The target is an HPt domain-containing protein from the TACK group of archaea. Its site is mostly helical, with leucines and aromatic side chains alongside histidines and charged residues.

Target sequence: MSLVSKKETEEFLETLFRNRLTEAERILQQLTEKYPEDSRYLHALRGIYLSYVGEDKDSLLHTIYTNEIHRKNIRKIAEHFKTLEGLLGLNDRFFQAWQTVLSLVDKLPEPQKIKPQQTSYT

Starting nanobody: EVQLLESGGGLVQPGGSLRLSCAASGRTFSPLLMGWFRQAPGKGREFVATILKFQGETYYGDSVKGRFTISRDNSKNTAYLQMNSLRAEDTAVYYCAASVLLLGSGVIRPGELYWGQGTQVTVSS

In silico complex, binder last:
């Protein structure tokens, strides 16, 4: 079974976060054609694209990138997702795509459409 | 701290319907995931249904697929479980469960769930 790779996911997100929106959409289309059996993974990435372009303030990425405390704990958030997958008995590429995305947050450029807010405080 | 307020249980005849509600109150984020587990007498807790905050993705246990529907209203931090075509085997205490993202000093360990107190559902003639 051919599956979307972490590297391909990183390239998509990097392109998206640099606001190369047409190129990011093209990458999604190419991945969809290359990996016809990984549609659940690509569904997650397409949801990320749409929420980013639409500036959805309720999206998970907006939630993470706008709060310094969440940014500092991104590895715990990613581990939380993985542990929930195991606890609930899930084996779904949609859920796994999000685990991969969260693991990449520290390596990605800052998203141009989502600006971190300075936390008043903790 | 997250508190889960459950409602909607009761007695119903086979083939009937019930709708459970679970409202998450308290602070920090709306829950990443909300769902239900159930426990029949003498059995362990069984996964019933869950709904993720983002993209509205849902998952169901095999025994309830096609009969139960989970939904959520993020503006109220409330999840709903519509249970149709109920059977005697669905008799159990139904527990709402929720997972939240890490916040401040209230960090939750990975995989930890908050639990409601449970709502009895009885399907009997």

Numbering is sequential along each chain, not by an antibody scheme. Every structure and effect on binding here comes from computation rather than experiment.

Round 1. How does the starting binder fare with alanine in place of Tyr59 (CDR2) and phenylalanine in place of Leu102 (CDR3)?

Result: It underperforms in silico, so the start remains the running best. Phe102 rests against target His70, but Ala59 loses the tyrosine's hydrogen bond and packing with target Asp92, possibly the greater cost.

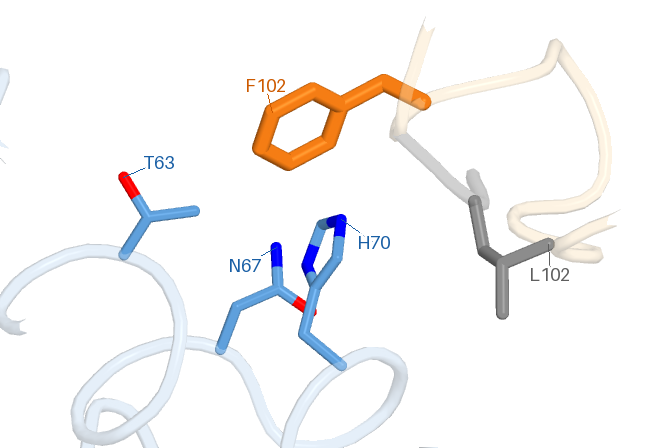
Phenylalanine (orange) in place of binder Leu102 (gray, overlaid on the new pose), with target Thr63, Asn67 and His70 (blue). Here and below, any dashes link polar atoms that lie close in one sampled model; a bond that most other predictions lack is treated as absent in the text.

Round 2. What follows from glutamate in place of Gln55 (CDR2) and leucine in place of Ser99 (CDR3)?

Result: The pair is predicted to destabilize the complex greatly and is dropped. Gln55 hydrogen-bonds to the target's His43 backbone and Ser99 to its His80, but the variant cannot be placed reliably, leaving its contacts unknown.

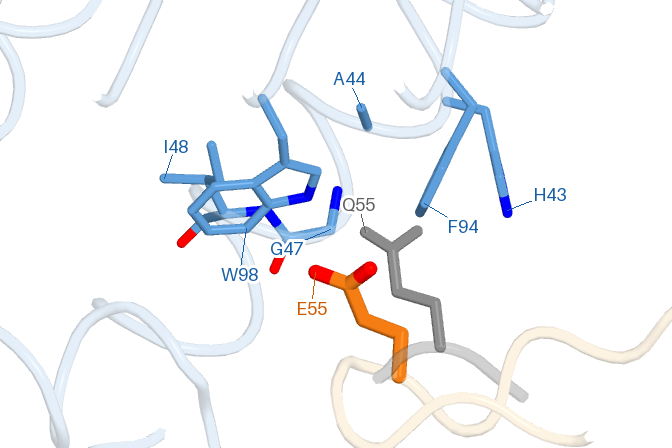
Glutamate in place of binder Gln55, with target His43, Gly47 and Phe94.

Round 3. What about arginine in place of both Leu102 and Pro110 in CDR3?

Result: The variant performs about the same in silico, and the running best stands. Proline's packing against target Glu79 and His80 disappears, and neither arginine engages much. The pose shifts, and a new hydrogen bond from binder Ser30 to target Thr63 may help compensate.

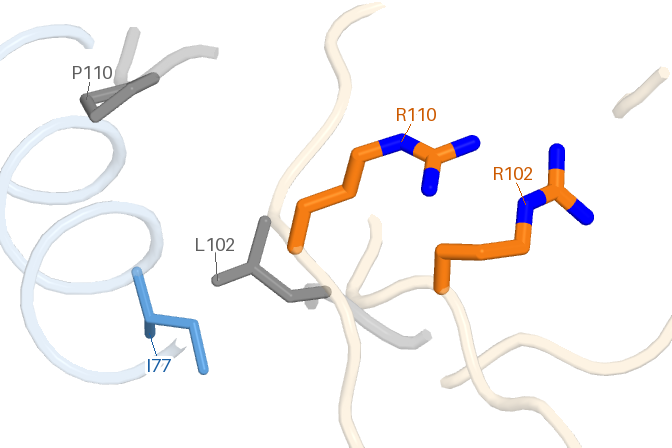
Arginines in place of binder Leu102 and Pro110, old binder overlaid on the new pose, with target Ile77.

Round 4. How does the binder respond to arginine in place of Ser30 (CDR1), glutamate in place of Gln55 and asparagine in place of Arg109 (CDR3)?

Result: It outperforms the start in silico and becomes the running best. Arg30 hydrogen-bonds to target Thr63, where the short serine has no lasting contact. Glu55 trades the bond to the target's His43 backbone for one to its Leu60 backbone, and lies against its Phe94 and Trp98. Position 109 still only grazes target His80. No single change can take the credit.

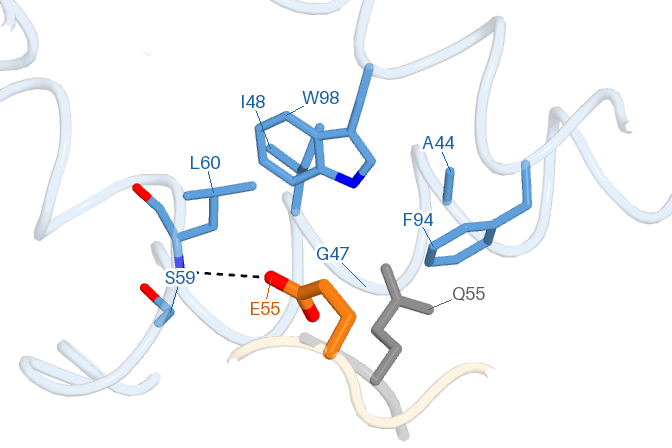
Glutamate in place of binder Gln55, with target Leu60, Phe94 and Trp98.

Round 5. What happens with methionine in place of Glu55 (CDR2) and threonine in place of Gly106 (CDR3)?

Result: These changes are predicted to destabilize the complex and are discarded. Met55 touches target His43, Gly47 and Phe94, but its nonpolar side chain gives up the bond to the target's Leu60 backbone. Thr106 finds no lasting partner.

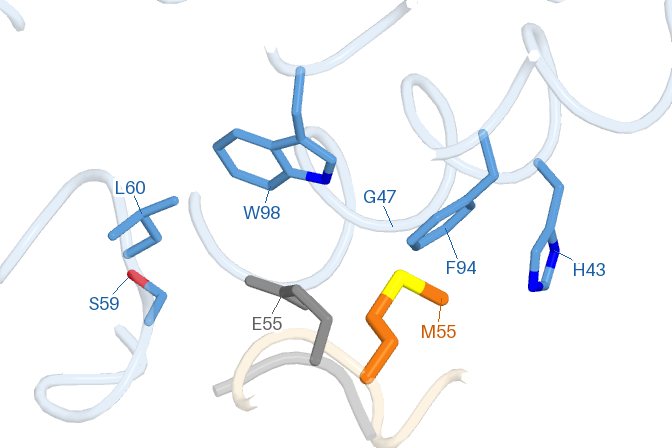
Methionine in place of binder Glu55, with target His43, Gly47 and Phe94.

Round 6. What is the effect of leucine in place of Phe29 (CDR1) and tryptophan in place of Gly111 (CDR3)?

Result: The variant badly underperforms in silico and is set aside, with no dependable pose. The backbone of Gly111 hydrogen-bonds to target His80, so a bulky indole might crowd that close approach.

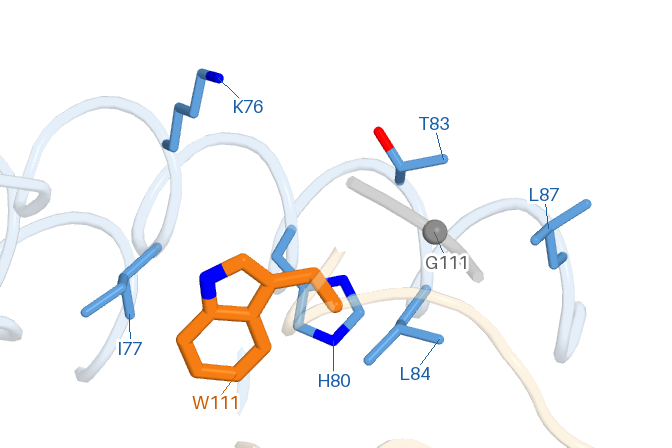
Tryptophan in place of binder Gly111, overlaid on the earlier pose, with target His80, Thr83 and Leu84.

Round 7. How do valine in place of Leu52 and tyrosine in place of Phe54, both in CDR2, fare?

Result: Strong destabilization of the complex is predicted, so neither stays. The shorter Val52 keeps target Phe95 but loses Phe94. Tyr54 merely brushes target Asp58, whereas phenylalanine sits against target Leu60 and Thr63. Lost hydrophobic packing is a likely cause.

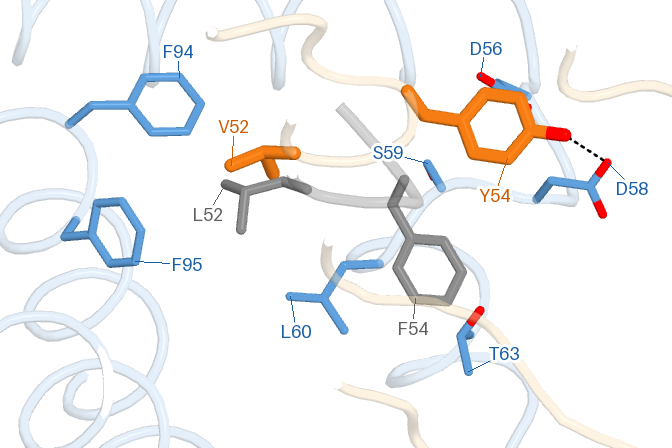
Valine and tyrosine in place of binder Leu52 and Phe54, with target Asp58, Leu60, Phe94 and Phe95.

Round 8. What if the binder has glutamine in place of Glu55, lysine in place of Thr58 (CDR2) and alanine in place of Val100 (CDR3)?

Result: It underperforms in silico and is not kept. Gln55 bonds to target His43 rather than the Leu60 backbone, and binder Phe54 loses target Thr63. The other changed positions make little or no contact, which points toward position 55 without isolating it.

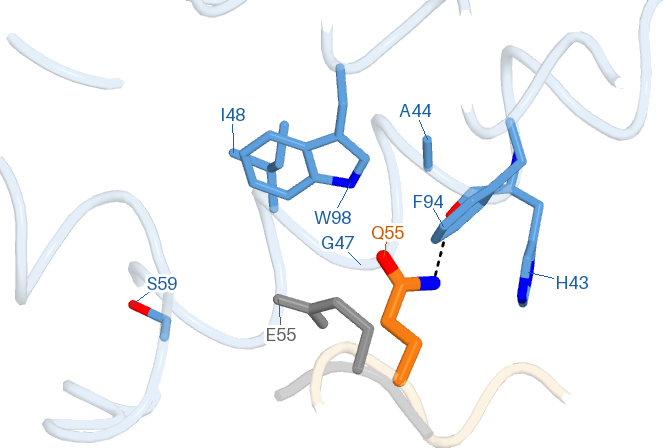
Glutamine in place of binder Glu55, with target His43, Gly47 and Phe94.

Round 9. What comes of valine in place of Leu33 (CDR1) and leucine in place of Ser99 (CDR3)?

Result: The changes are predicted to destabilize the complex severely and are dropped. Leu33 only skims target Leu84 and Leu88, while Ser99 offers target His80 a hydroxyl that leucine lacks. That loss may matter, but no trustworthy pose emerges to show it.

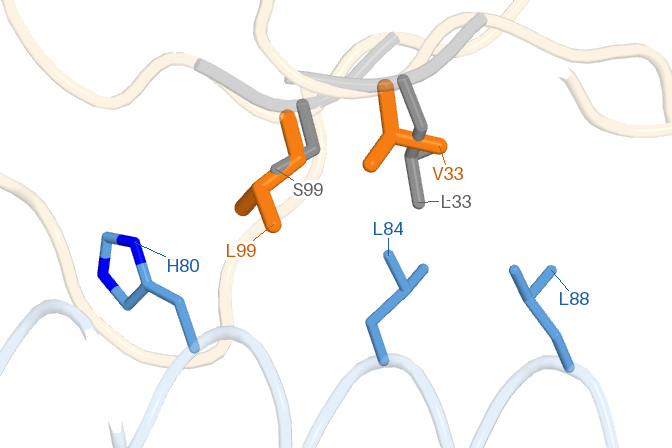
Valine and leucine in place of binder Leu33 and Ser99, with target His80, Leu84 and Leu88.

Round 10. How about tyrosine in place of Gly26 (CDR1), with glutamine in place of both Phe29 (CDR1) and Leu101 (CDR3)?

Result: In silico, this greatly underperforms the running best, which stays. Polar glutamine may be a poor substitute for leucine against target Ile77, though the pose is too uncertain to tell.

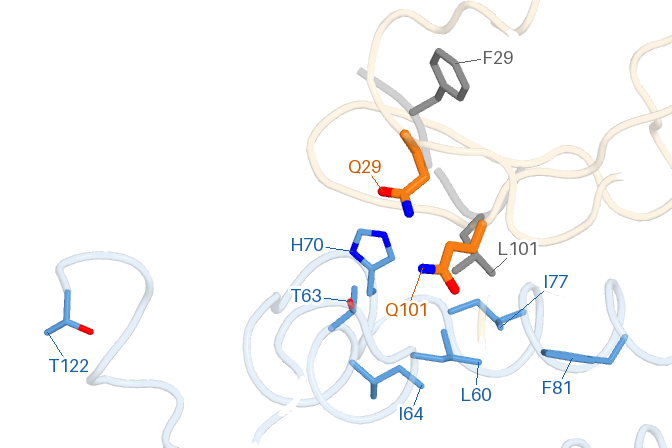
Glutamines in place of binder Phe29 and Leu101, with target His70, Ile77 and Phe81.

Round 11. What happens with valine in place of Pro31 (CDR1), plus leucine in place of Ser99 and alanine in place of Val100 (CDR3)?

Result: The trio is predicted to destabilize the complex greatly and is discarded. In a shifted pose, Leu99 nestles against target His80, Phe81 and Leu84 without serine's hydrogen bond, while Val31 and Ala100 make no lasting contact. Packing alone may not replace that bond.

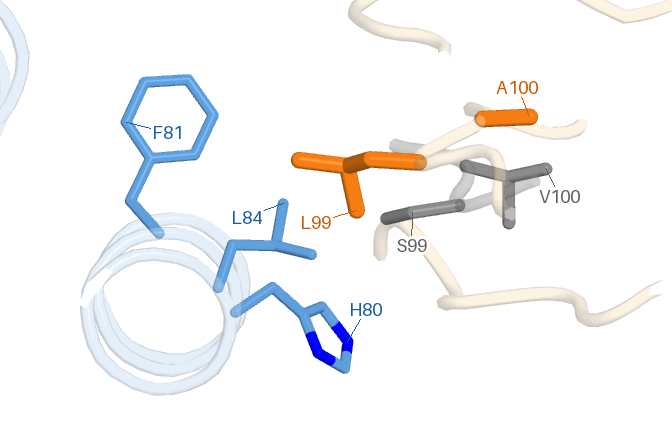
Leucine and alanine in place of binder Ser99 and Val100, with target His80, Phe81 and Leu84.

Round 12. How do methionine in place of Leu33 (CDR1) and isoleucine in place of Glu112 (CDR3) fare?

Result: They underperform by a wide margin in silico and are not kept. Met33 settles against target Leu84 as binder Leu113 loses it, and position 112 gives up a faint touch on target His80. These modest differences do not explain so large a drop.

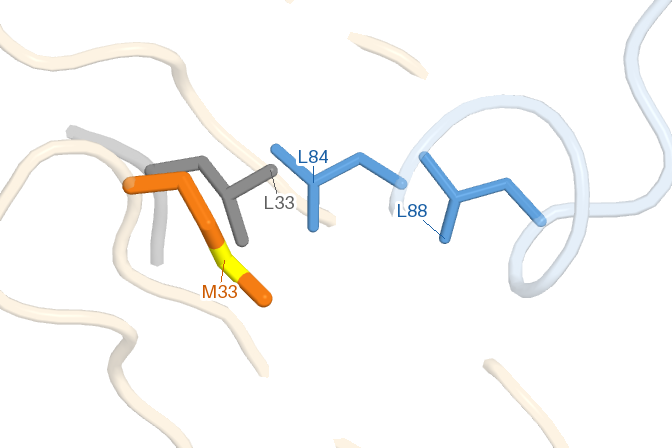
Methionine in place of binder Leu33, with target Leu84 and Leu88.

Round 13. What follows from leucine in place of Lys53 (CDR2) and tyrosine in place of Ser99 (CDR3)?

Result: The pair is predicted to stabilize the complex and joins the running best. Tyr99 keeps the hydrogen bond to target His80 while packing against His80, Phe81 and Leu84, plausibly combining what serine and leucine offer separately. The pose shifts, adding bonds from binder Arg30 and Thr50 to the target backbone at Ser59 and Leu88, respectively. Neither residue at 53 holds a contact, though an indirect contribution is possible.

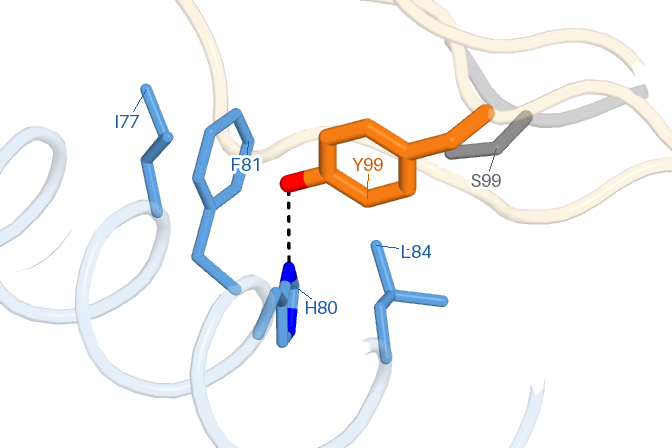
Tyrosine in place of binder Ser99, with target His80, Phe81 and Leu84.

Round 14. What about threonine in place of Leu52 (CDR2) and tyrosine in place of Leu101 (CDR3)?

Result: The variant sharply underperforms in silico and is dropped. Tyr101 still meets target Ile77, but the smaller, polar Thr52 loses target Leu90 and Phe94, keeping Phe95. The pose moves and the newly gained backbone bonds vanish, probably adding to the cost.

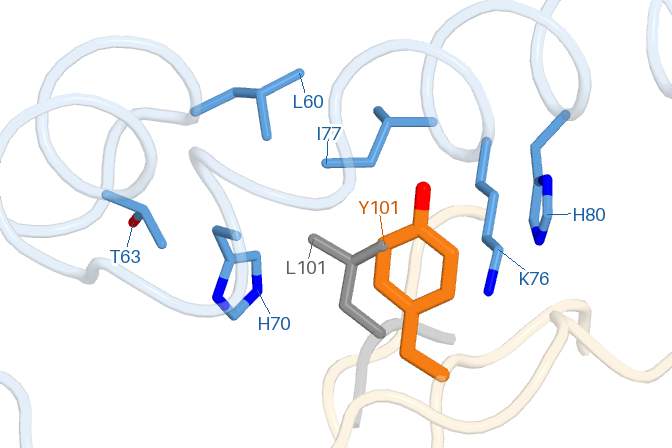
Tyrosine in place of binder Leu101, with target Leu60, Ile77 and His80.

Round 15. What is the effect of lysine in place of Arg30 and methionine in place of Leu32, both in CDR1?

Result: A large destabilization of the complex is predicted, and the running best stands. Lys30 keeps the bond to the target's Asp58 backbone but loses those to Ser59 and Thr63, perhaps because an amine cannot span partners as a guanidinium does. Met32 retains target Leu60 but loses Phe81.

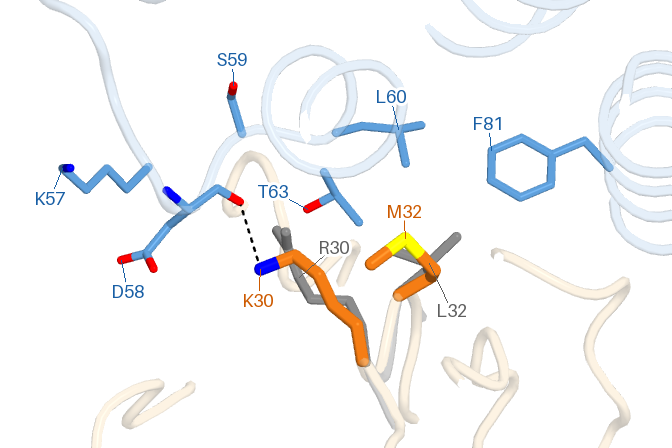
Lysine and methionine in place of binder Arg30 and Leu32, with target Asp58, Ser59, Thr63 and Phe81.

Round 16. How do isoleucine in place of Leu101 and valine in place of Ile108, both in CDR3, fare?

Result: Together they outperform the running best in silico and are kept. Ile101 preserves the contact with target Ile77. Val108 exchanges target Ile69 for Ile74 while its backbone still bonds to target Glu68 and Asn73, and binder Asn109 gains a hydrogen bond to that Asn73. These conservative changes may seat the loop more snugly.

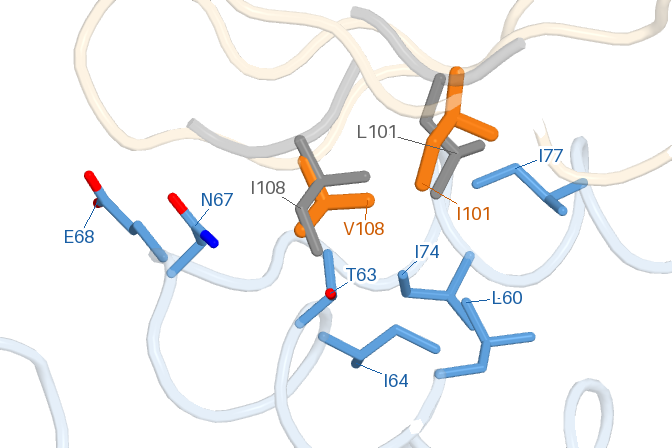
Isoleucine and valine in place of binder Leu101 and Ile108, with target Glu68, Ile74 and Ile77.

The overall best carries the changes from rounds 4, 13 and 16, and far outperforms the start in silico, with a confidently predicted interface.

Final sequence: EVQLLESGGGLVQPGGSLRLSCAASGRTFRPLLMGWFRQAPGKGREFVATILLFEGETYYGDSVKGRFTISRDNSKNTAYLQMNSLRAEDTAVYYCAAYVILLGSGVVNPGELYWGQGTQVTVSS

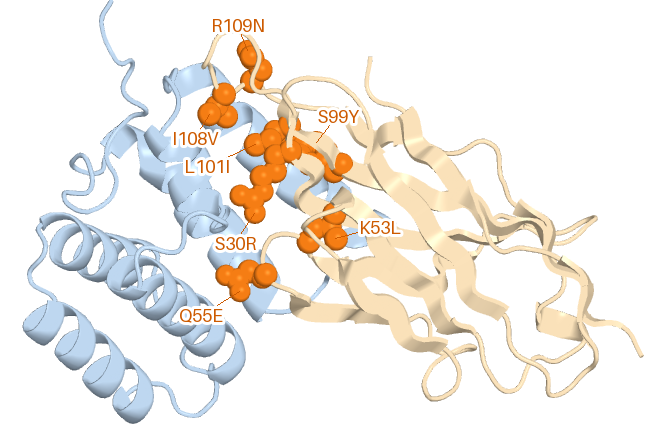
The final complex, target pale blue and binder pale orange, with side chains that differ from the start as orange spheres.

Against this target, the predictions favor a hydrophobic core: binder Leu32 and Phe54 against target Leu60 and Phe81, binder Leu52 against target Leu90, Phe94 and Phe95, and framework Phe37 and Phe47 against target Leu88. In CDR3, they favor branched aliphatic residues at 101 and 108, and a tyrosine at 99 that both packs and hydrogen-bonds with target His80.

Around that core, they favor binder Arg30 bonding to target Asp58, Ser59 and Thr63, binder Glu57 pairing with target Arg40, and binder Tyr59 bonding to target Asp92. Binder Glu55 lies against target Phe94 and Trp98, although its bond to the target backbone is absent from the final model. The predictions disfavor designs with leucine at binder position 99, smaller residues at 52 or 59, tyrosine at 54 or tryptophan at 111, though each appears only alongside other changes.